The target is a DUF4402 domain-containing protein from Myxococcota.

Target sequence: MGLDASIGKSLTLGFAGFNAASSANIPPQMTVGVDTGTLLITGQVDQGASANKGMRLRVGMVGYSDGVVVLDDENIEITYDTDLDPTTQPYLVLSLKNIPTGTLEGTLVGTYHMTGDIVGDATVNLTFAGTLQADGAGVSRVPGSTTVTGTAVSGEGTYDVNLTL

Starting binder sequence: MLTKEEMEEIMVEYFMLFTYKFKKEYLKNKTEEKKEEYRAVNKFAEQALQKFRENPEDAFEIFEKFMEAMEEFKKEGFPNFDFEEALKRLQ

Predicted complex (target, then binder):
């Protein structure tokens, strides 16, 4: 799936925003696609003393492309955009338990607009499960611990997603 | 007087403005020149924001250098403005 790398980036930016937050609203987190475009994570995180905290984040993409990928032995390039209105952007929800060495669970549900070699909408419904580690004063995912399962649906069909990040 | 949060918001607004603007230009004419312009702007904005966030004790100085670079870019534009040199000045 052309979105595989962006899923990992979205999670990483979500944690960066969580670690940087001084209020419920995270400072916006941004990175660039391998080839073009921008990935933006915005939203809110739980505040306070609890070791259990949630994130409620939105995934914004503007002209985002990770370049040419190989799909079914063909080289394809897809450019992704999301709605500009955060309330209709893909919704990334994470639940962190026993910070900083516990677990994460979450979902990513929403629609990405494709242009380029494939045109149309891709709607994802993904579930995450993984483990946490301390990362300085903050928290991050243990590399290789996060499973991503679910589906991506488009005019090209239904694709089962099964990644480990 | 700007707070650190306000400075950060201004930097993000510039990044989003550039991304949106260059997305429109790139999609109209997908040349390597337009792609390189887009990458240069995005690299500058991303690294400037990263440096700002990682160095809170120097945040005002980094912001002022970012704003100076933006004023020079406003005057010079592409292809004349050297984003790599501007990045070095943030170091």
């Amino acid at each position: 799936m052309g979105l595989d790398a962006s899923i990992g980036k979205s999670l990483t930016l979500g944690f960066a925003g969580f670690n940087a937050a001084s209020s419920a609203n995270i400072p916006p987190q941004m990175t660039v696609g391998v080839d073009t475009g921008t990935l933006l994570i915005t939203g809110q995180v739980d505040q306070g003393a609890s070791a259990n905290k949630g994130m409620r984040l939105r995934v914004g993409m503007v002209g985002y492309s990770d370049g040419v990928v190989v799909l079914d032995d063909e080289n394809i390039e897809i450019t992704y955009d999301t709605d500009l209105d955060p309330t209709t952007q893909p919704y990334l929800v994470l639940s962190l338990k026993n910070i900083p060495t516990g677990t994460l669970e979450g979902t990513l549900v929403g629609t990405y607009h494709m242009t380029g070699d494939i045109v149309g909408d891709a709607t994802v419904n993904l579930t995450f499960a993984g483990t946490l580690q301390a990362d300085g004063a903050g928290v991050s995912r243990v590399p290789g611990s996060t499973t991503v399962t679910g589906t991506a649906v488009s005019g090209e069909g239904t694709y089962d997603v099964n990644l480990t990040l | 007087m700007l707070t650190k949060e306000e400075m950060e918001e201004i930097m993000v607004e510039y990044f989003m403005l550039f991304t949106y603007k260059f997305k429109k230009e790139y999609l109209k004419n997908k040349t390597e020149e337009k792609k390189e312009e887009y990458r240069a702007v995005n690299k500058f904005a991303e690294q400037a924001l990263q440096k700002f966030r990682e160095n809170p004790e120097d945040a005002f100085e980094i912001f002022e250098k970012f704003m100076e670079a933006m004023e020079e870019f406003k005057k010079e534009g592409f292809p004349n403005f050297d984003f790599e040199e501007a990045l070095k000045r943030l170091q």

Every structure and binding outcome here is a computer prediction, with nothing measured in the lab.

Q: What does Arg39Met, in the binder's second helix, do to the starting design?

A: The mutant is predicted to bind more weakly. It trades a positive charge for a hydrophobic side chain, but neither version settles into a reliable position on the target, so contacts cannot explain the difference. The starting design remains the incumbent, meaning the best so far.

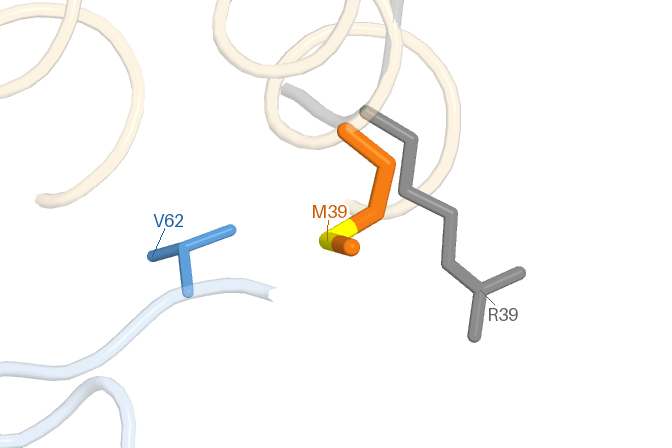
Arg39Met near target Val62, with the old side chain in gray, the new one in orange and target residues in blue. Here and below, any dashes link polar atoms that lie close in one sampled model; the discussion ignores those that don't recur across predictions.

Q: How do Asn42Lys, Glu46Asn and Arg53Asn fare together in the second helix?

A: Predicted binding is reduced. The replacements rearrange charges along the helix, yet the model still cannot place the binder with confidence. None can be blamed individually, and all are dropped.

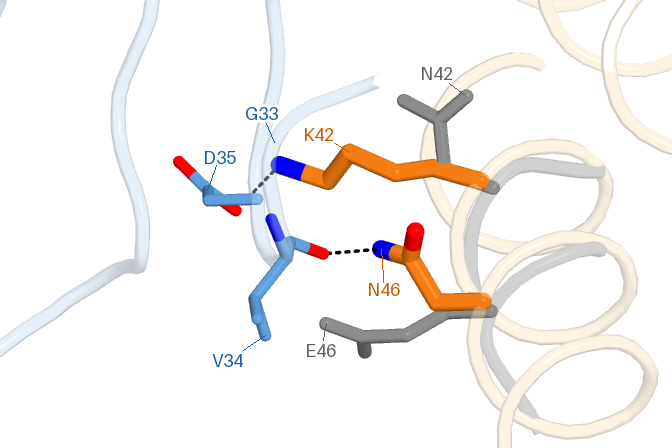
Glu46Asn and Asn42Lys with target Gly33, Val34 and Asp35.

Q: What about Tyr26His in the first helix, paired with Lys35Tyr in the second?

A: This mutant is less likely to bind, by the model. One aromatic ring shrinks and another takes the place of a positive charge. With no dependable binding arrangement before or after, the cause is unclear, and the incumbent stays.

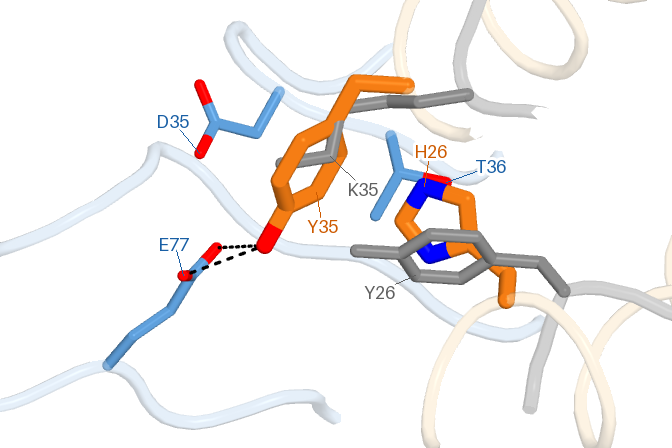
Lys35Tyr and Tyr26His with target Asp35, Thr36 and Glu77.

Q: And Glu5Leu in the first helix, combined with Lys35Glu?

A: The pair is predicted to weaken binding and is discarded. Position 5 loses a negative charge while position 35 flips from positive to negative, but there is again no trustworthy interface to interpret.

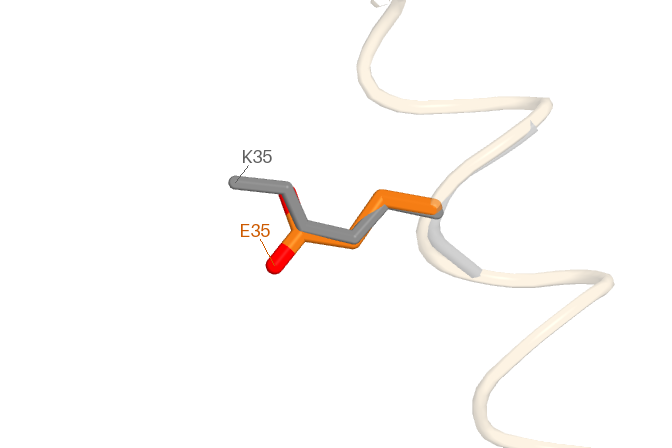
Lys35Glu, with no target residue close enough to be drawn.

Q: What happens with Arg53Gln alone?

A: Predicted binding is greatly improved. The binder now takes a well-defined position, with Gln53 in its second helix hydrogen bonding to the backbone of Pro28 in a target loop. Arginine can donate hydrogen bonds too, so the advantage may lie in glutamine's shorter reach or lack of charge. This mutant becomes the incumbent.

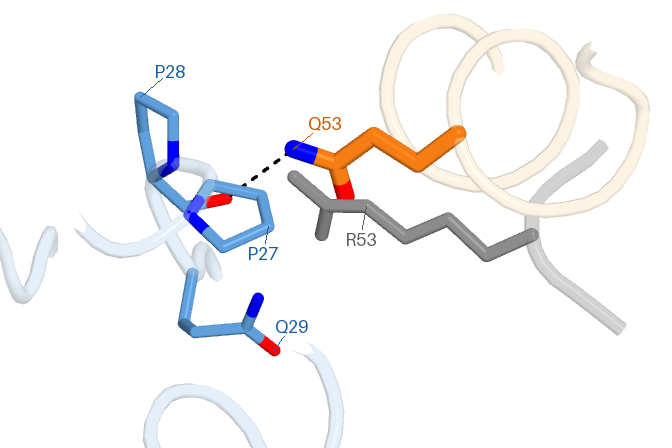
Arg53Gln with target Pro27, Pro28 and Gln29.

Q: How does the first helix respond to Leu17Arg, Tyr20Arg and Phe22Ala?

A: The mutant is expected to be a stronger binder, and all three replacements carry forward. Tyr20 only grazed target Val62, whereas Arg20 lies against both Val62 and Leu84, perhaps because its long, flexible chain can reach these hydrophobic groups. Positions 17 and 22 make no lasting target contact in either form.

Elsewhere, binder Thr19 loses touch with target Thr38, and binder Tyr38 with target Gly37. Arg20 offers the most visible explanation for the net gain, but it is not tested alone.

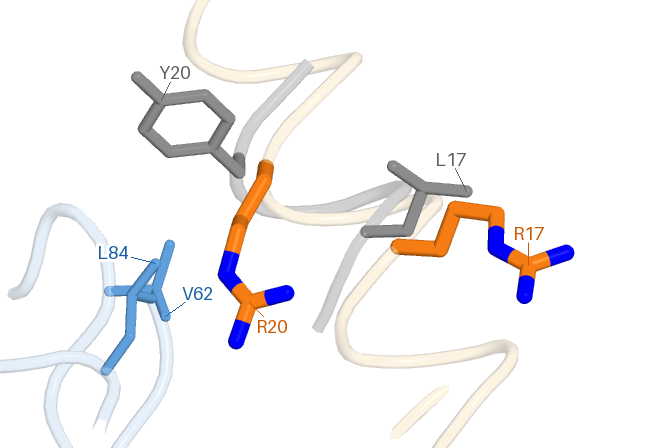
Tyr20Arg and Leu17Arg with target Val62 and Leu84.

Q: Does Ala69Ser, in the third helix, make a difference?

A: Predicted binding is essentially unchanged. Neither alanine nor serine makes steady contact with the target, so the added hydroxyl apparently has little to offer the interface. The incumbent keeps Ala69.

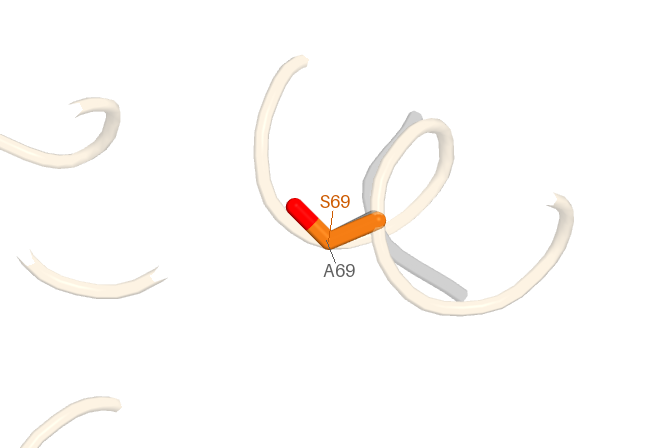
Ala69Ser, with no target residue near enough to appear.

Q: What comes of Glu46Asn together with Gln53Leu?

A: This mutant is predicted to bind far more weakly, and its placement becomes uncertain. In the incumbent, Glu46 hydrogen bonds to target Thr31 and rests against the strand at Thr31 and Val32, while Gln53 bonds to the backbone of target Pro28.

Leucine's side chain cannot form that bond, and asparagine may fit the strand less well than glutamate. Either replacement could be responsible, and neither is kept.

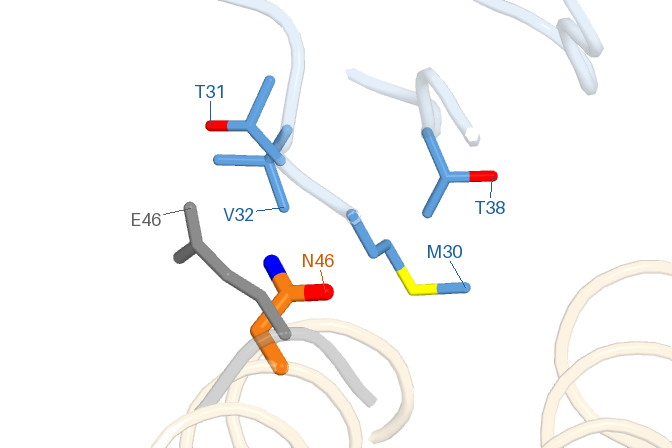
Glu46Asn with target Met30, Thr31, Val32 and Thr38.

Q: What does Lys35Glu do by itself in the current incumbent?

A: It is predicted to weaken binding sharply. Binder Lys35 forms a salt bridge with the target's Asp35 and leans on neighboring Thr36 in the same loop. With glutamate, the model no longer finds a convincing complex, plausibly because attraction between opposite charges has become repulsion. Lys35 stays.

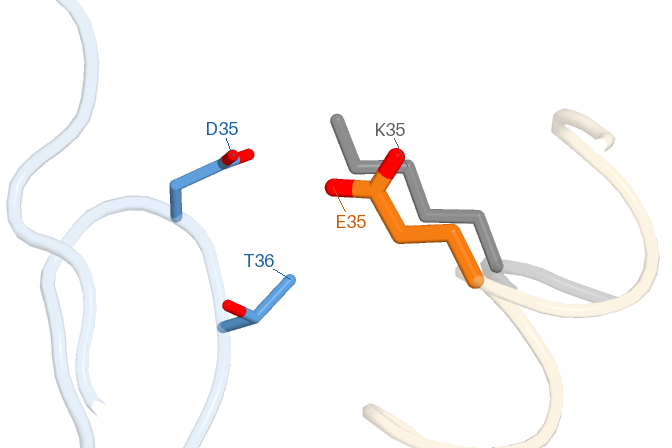
Lys35Glu with target Asp35 and Thr36.

Q: What if Lys35Glu is accompanied by Glu46Asp?

A: Predicted binding is greatly reduced, and the pair is set aside. The model cannot dock this mutant reliably. Aspartate keeps the charge of Glu46 but offers less reach toward target Thr31 and Val32. Since Lys35Glu alone already causes a large loss, this says little about Asp46 itself.

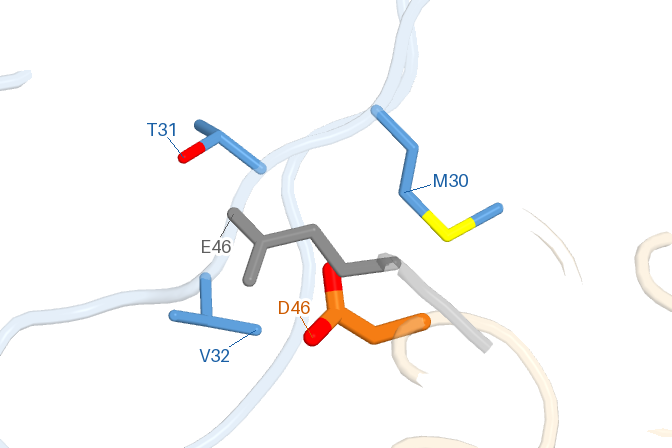
Glu46Asp with target Met30, Thr31 and Val32.

Q: How does a neutral amide fare, in Lys35Asn?

A: The mutant is much less likely to bind, by the model, and is not adopted. Asparagine is shorter than lysine and cannot make the salt bridge to target Asp35, and the binder again lacks a clear position. It brings no negative charge, which suggests that losing lysine's interactions is costly even without repulsion.

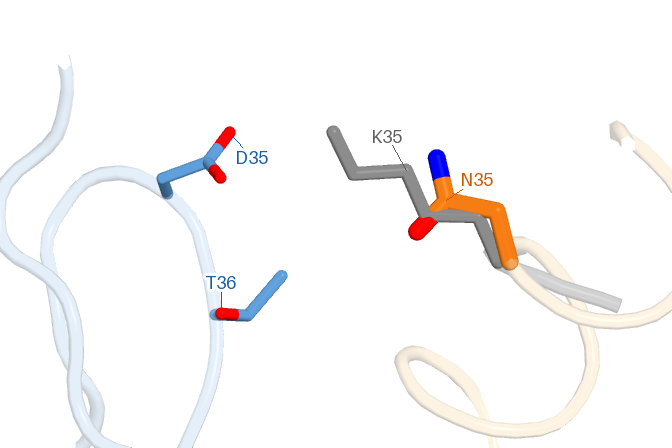
Lys35Asn with target Asp35 and Thr36.

Q: What is the effect of removing a hydroxyl from the second helix with Tyr38Phe?

A: The replacement is predicted to strengthen binding. Binder Tyr38 touched only target Thr36, while Phe38 keeps that contact and also meets Gly37 and Gly63. Glycines leave the backbone exposed, and the ring may settle more closely against these loops without its polar tip. This mutant is the new incumbent.

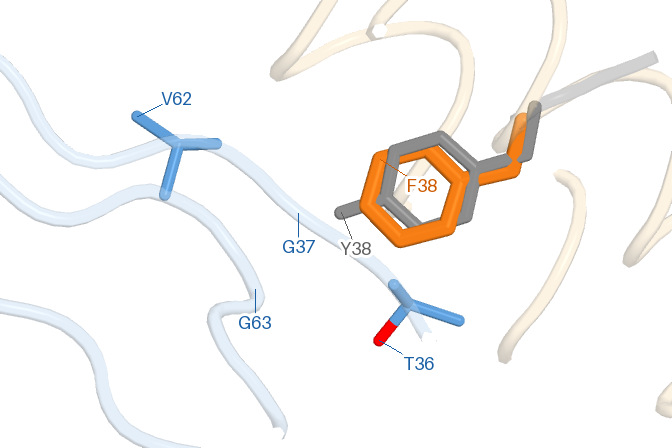
Tyr38Phe with target Thr36, Gly37, Val62 and Gly63.

Q: Where does Lys35Thr leave the design?

A: It is expected to be a much weaker binder. Threonine makes no persistent target contact, giving up both the salt bridge to target Asp35 and the packing against Thr36. As with glutamate and asparagine, the likely problem is the absence of a long, positively charged side chain. The incumbent retains lysine.

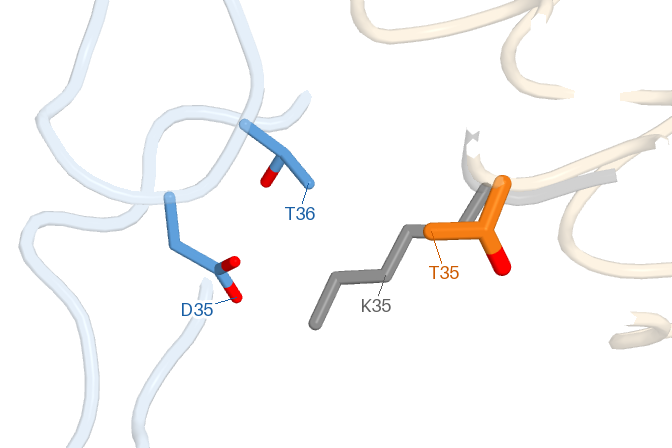
Lys35Thr with target Asp35 and Thr36.

Q: What does an aromatic ring do early in the first helix, with Glu8Tyr?

A: Predicted binding falls steeply. Like Glu8, Tyr8 sits against target Pro27 and Pro28, and it adds a hydrogen bond to the Pro28 backbone. Binder Met16, Thr19 and Arg39 also pick up contacts with target Leu40, Thr38 and Asp35, respectively.

However, binder Leu49 loses its packing against Pro28, and Gln53 loses its hydrogen bond there. The bulky ring may displace the second helix from this loop, at a cost the new contacts do not repay. Glu8 is retained.

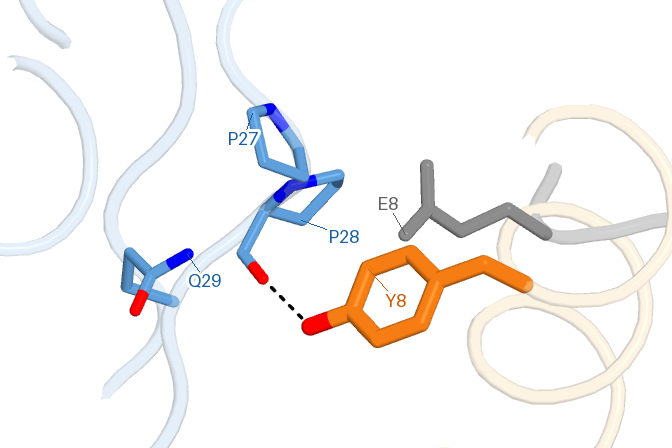
Glu8Tyr with target Pro27, Pro28 and Gln29.

Q: How does the hydrophobic replacement Glu46Val compare with the incumbent?

A: The model expects it to bind about as well. Valine gives up the hydrogen bond to target Thr31, but still touches Thr31 and Val32 and adds Met30. The extra packing may offset the lost bond, so a negative charge appears dispensable here. With no clear gain, Glu46 stays.

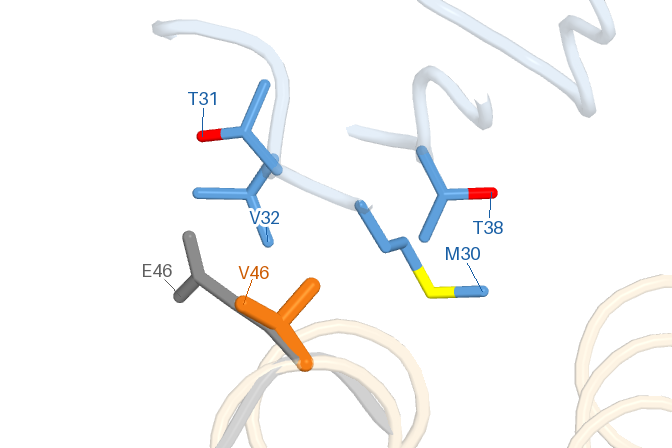
Glu46Val with target Met30, Thr31, Val32 and Thr38.

Q: What follows from Phe15His in the first helix and Ala45Gly in the second?

A: The mutant is predicted to bind more tightly, and both replacements are kept. His15 preserves phenylalanine's contact with target Met30 and adds a hydrogen bond to target Thr38, a plausible benefit of a ring containing nitrogen. Position 45 only brushes Met30, whether alanine or glycine.

Binder Val12 gains contact with target Leu40, and Met16 with target Thr38 and Leu40, while binder Asn42 loses its contact with Thr38. The credit cannot be divided between the replacements.

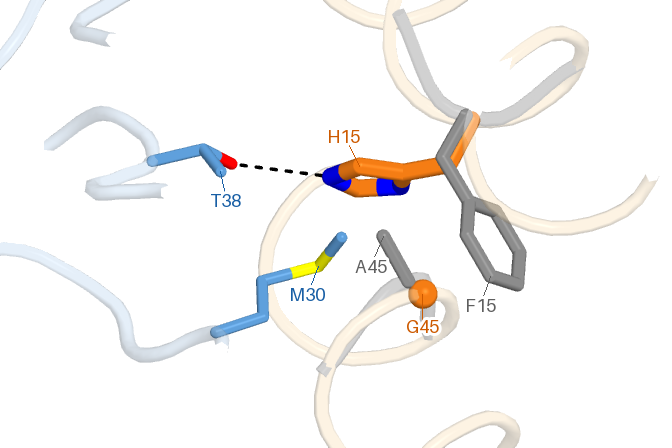
Phe15His and Ala45Gly with target Met30 and Thr38.

That mutant is the best overall, with a confidently modelled interface and far stronger predicted binding than the start. It carries Phe15His, Leu17Arg, Tyr20Arg, Phe22Ala, Tyr38Phe, Ala45Gly and Arg53Gln.

Final binder sequence: MLTKEEMEEIMVEYHMRFTRKAKKEYLKNKTEEKKEEFRAVNKFGEQALQKFQENPEDAFEIFEKFMEAMEEFKKEGFPNFDFEEALKRLQ

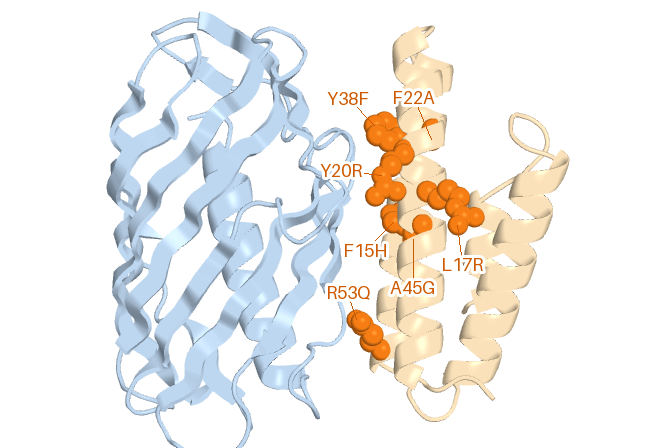
The whole final complex, with the target in pale blue, the binder in pale orange and side chains that differ from the start as orange spheres.

For this target, the predictions favor a binder whose second helix holds on at both ends. One end needs the long, positive Lys35 facing target Asp35, where binder Arg39 also forms a salt bridge. The other does well with the neutral amide of Gln53 bonding to the backbone of target Pro28, supported by hydrophobic Leu49. Between them, Phe38 lays a nonpolar ring against the target's glycine-containing loops, Asn42 bonds to the backbone of target Gly37, and position 46 accepts either glutamate or valine against the Thr31–Val32 strand.

On the first helix, the modelled interface uses Glu8 against the target's Pro27 and Pro28, and hydrophobic Val12 and Met16 against its Leu40. His15 supplies a polar ring for target Met30 and Thr38, and Arg20 a long chain for Val62 and Leu84, though both were introduced alongside other replacements. Binder Lys23 pairs with target Asp81.

The predictions argue against shorter neutral or acidic side chains at binder position 35, arginine at 53, and a bulky tyrosine at 8, where extra contacts come at the expense of the second helix's hold on target Pro28.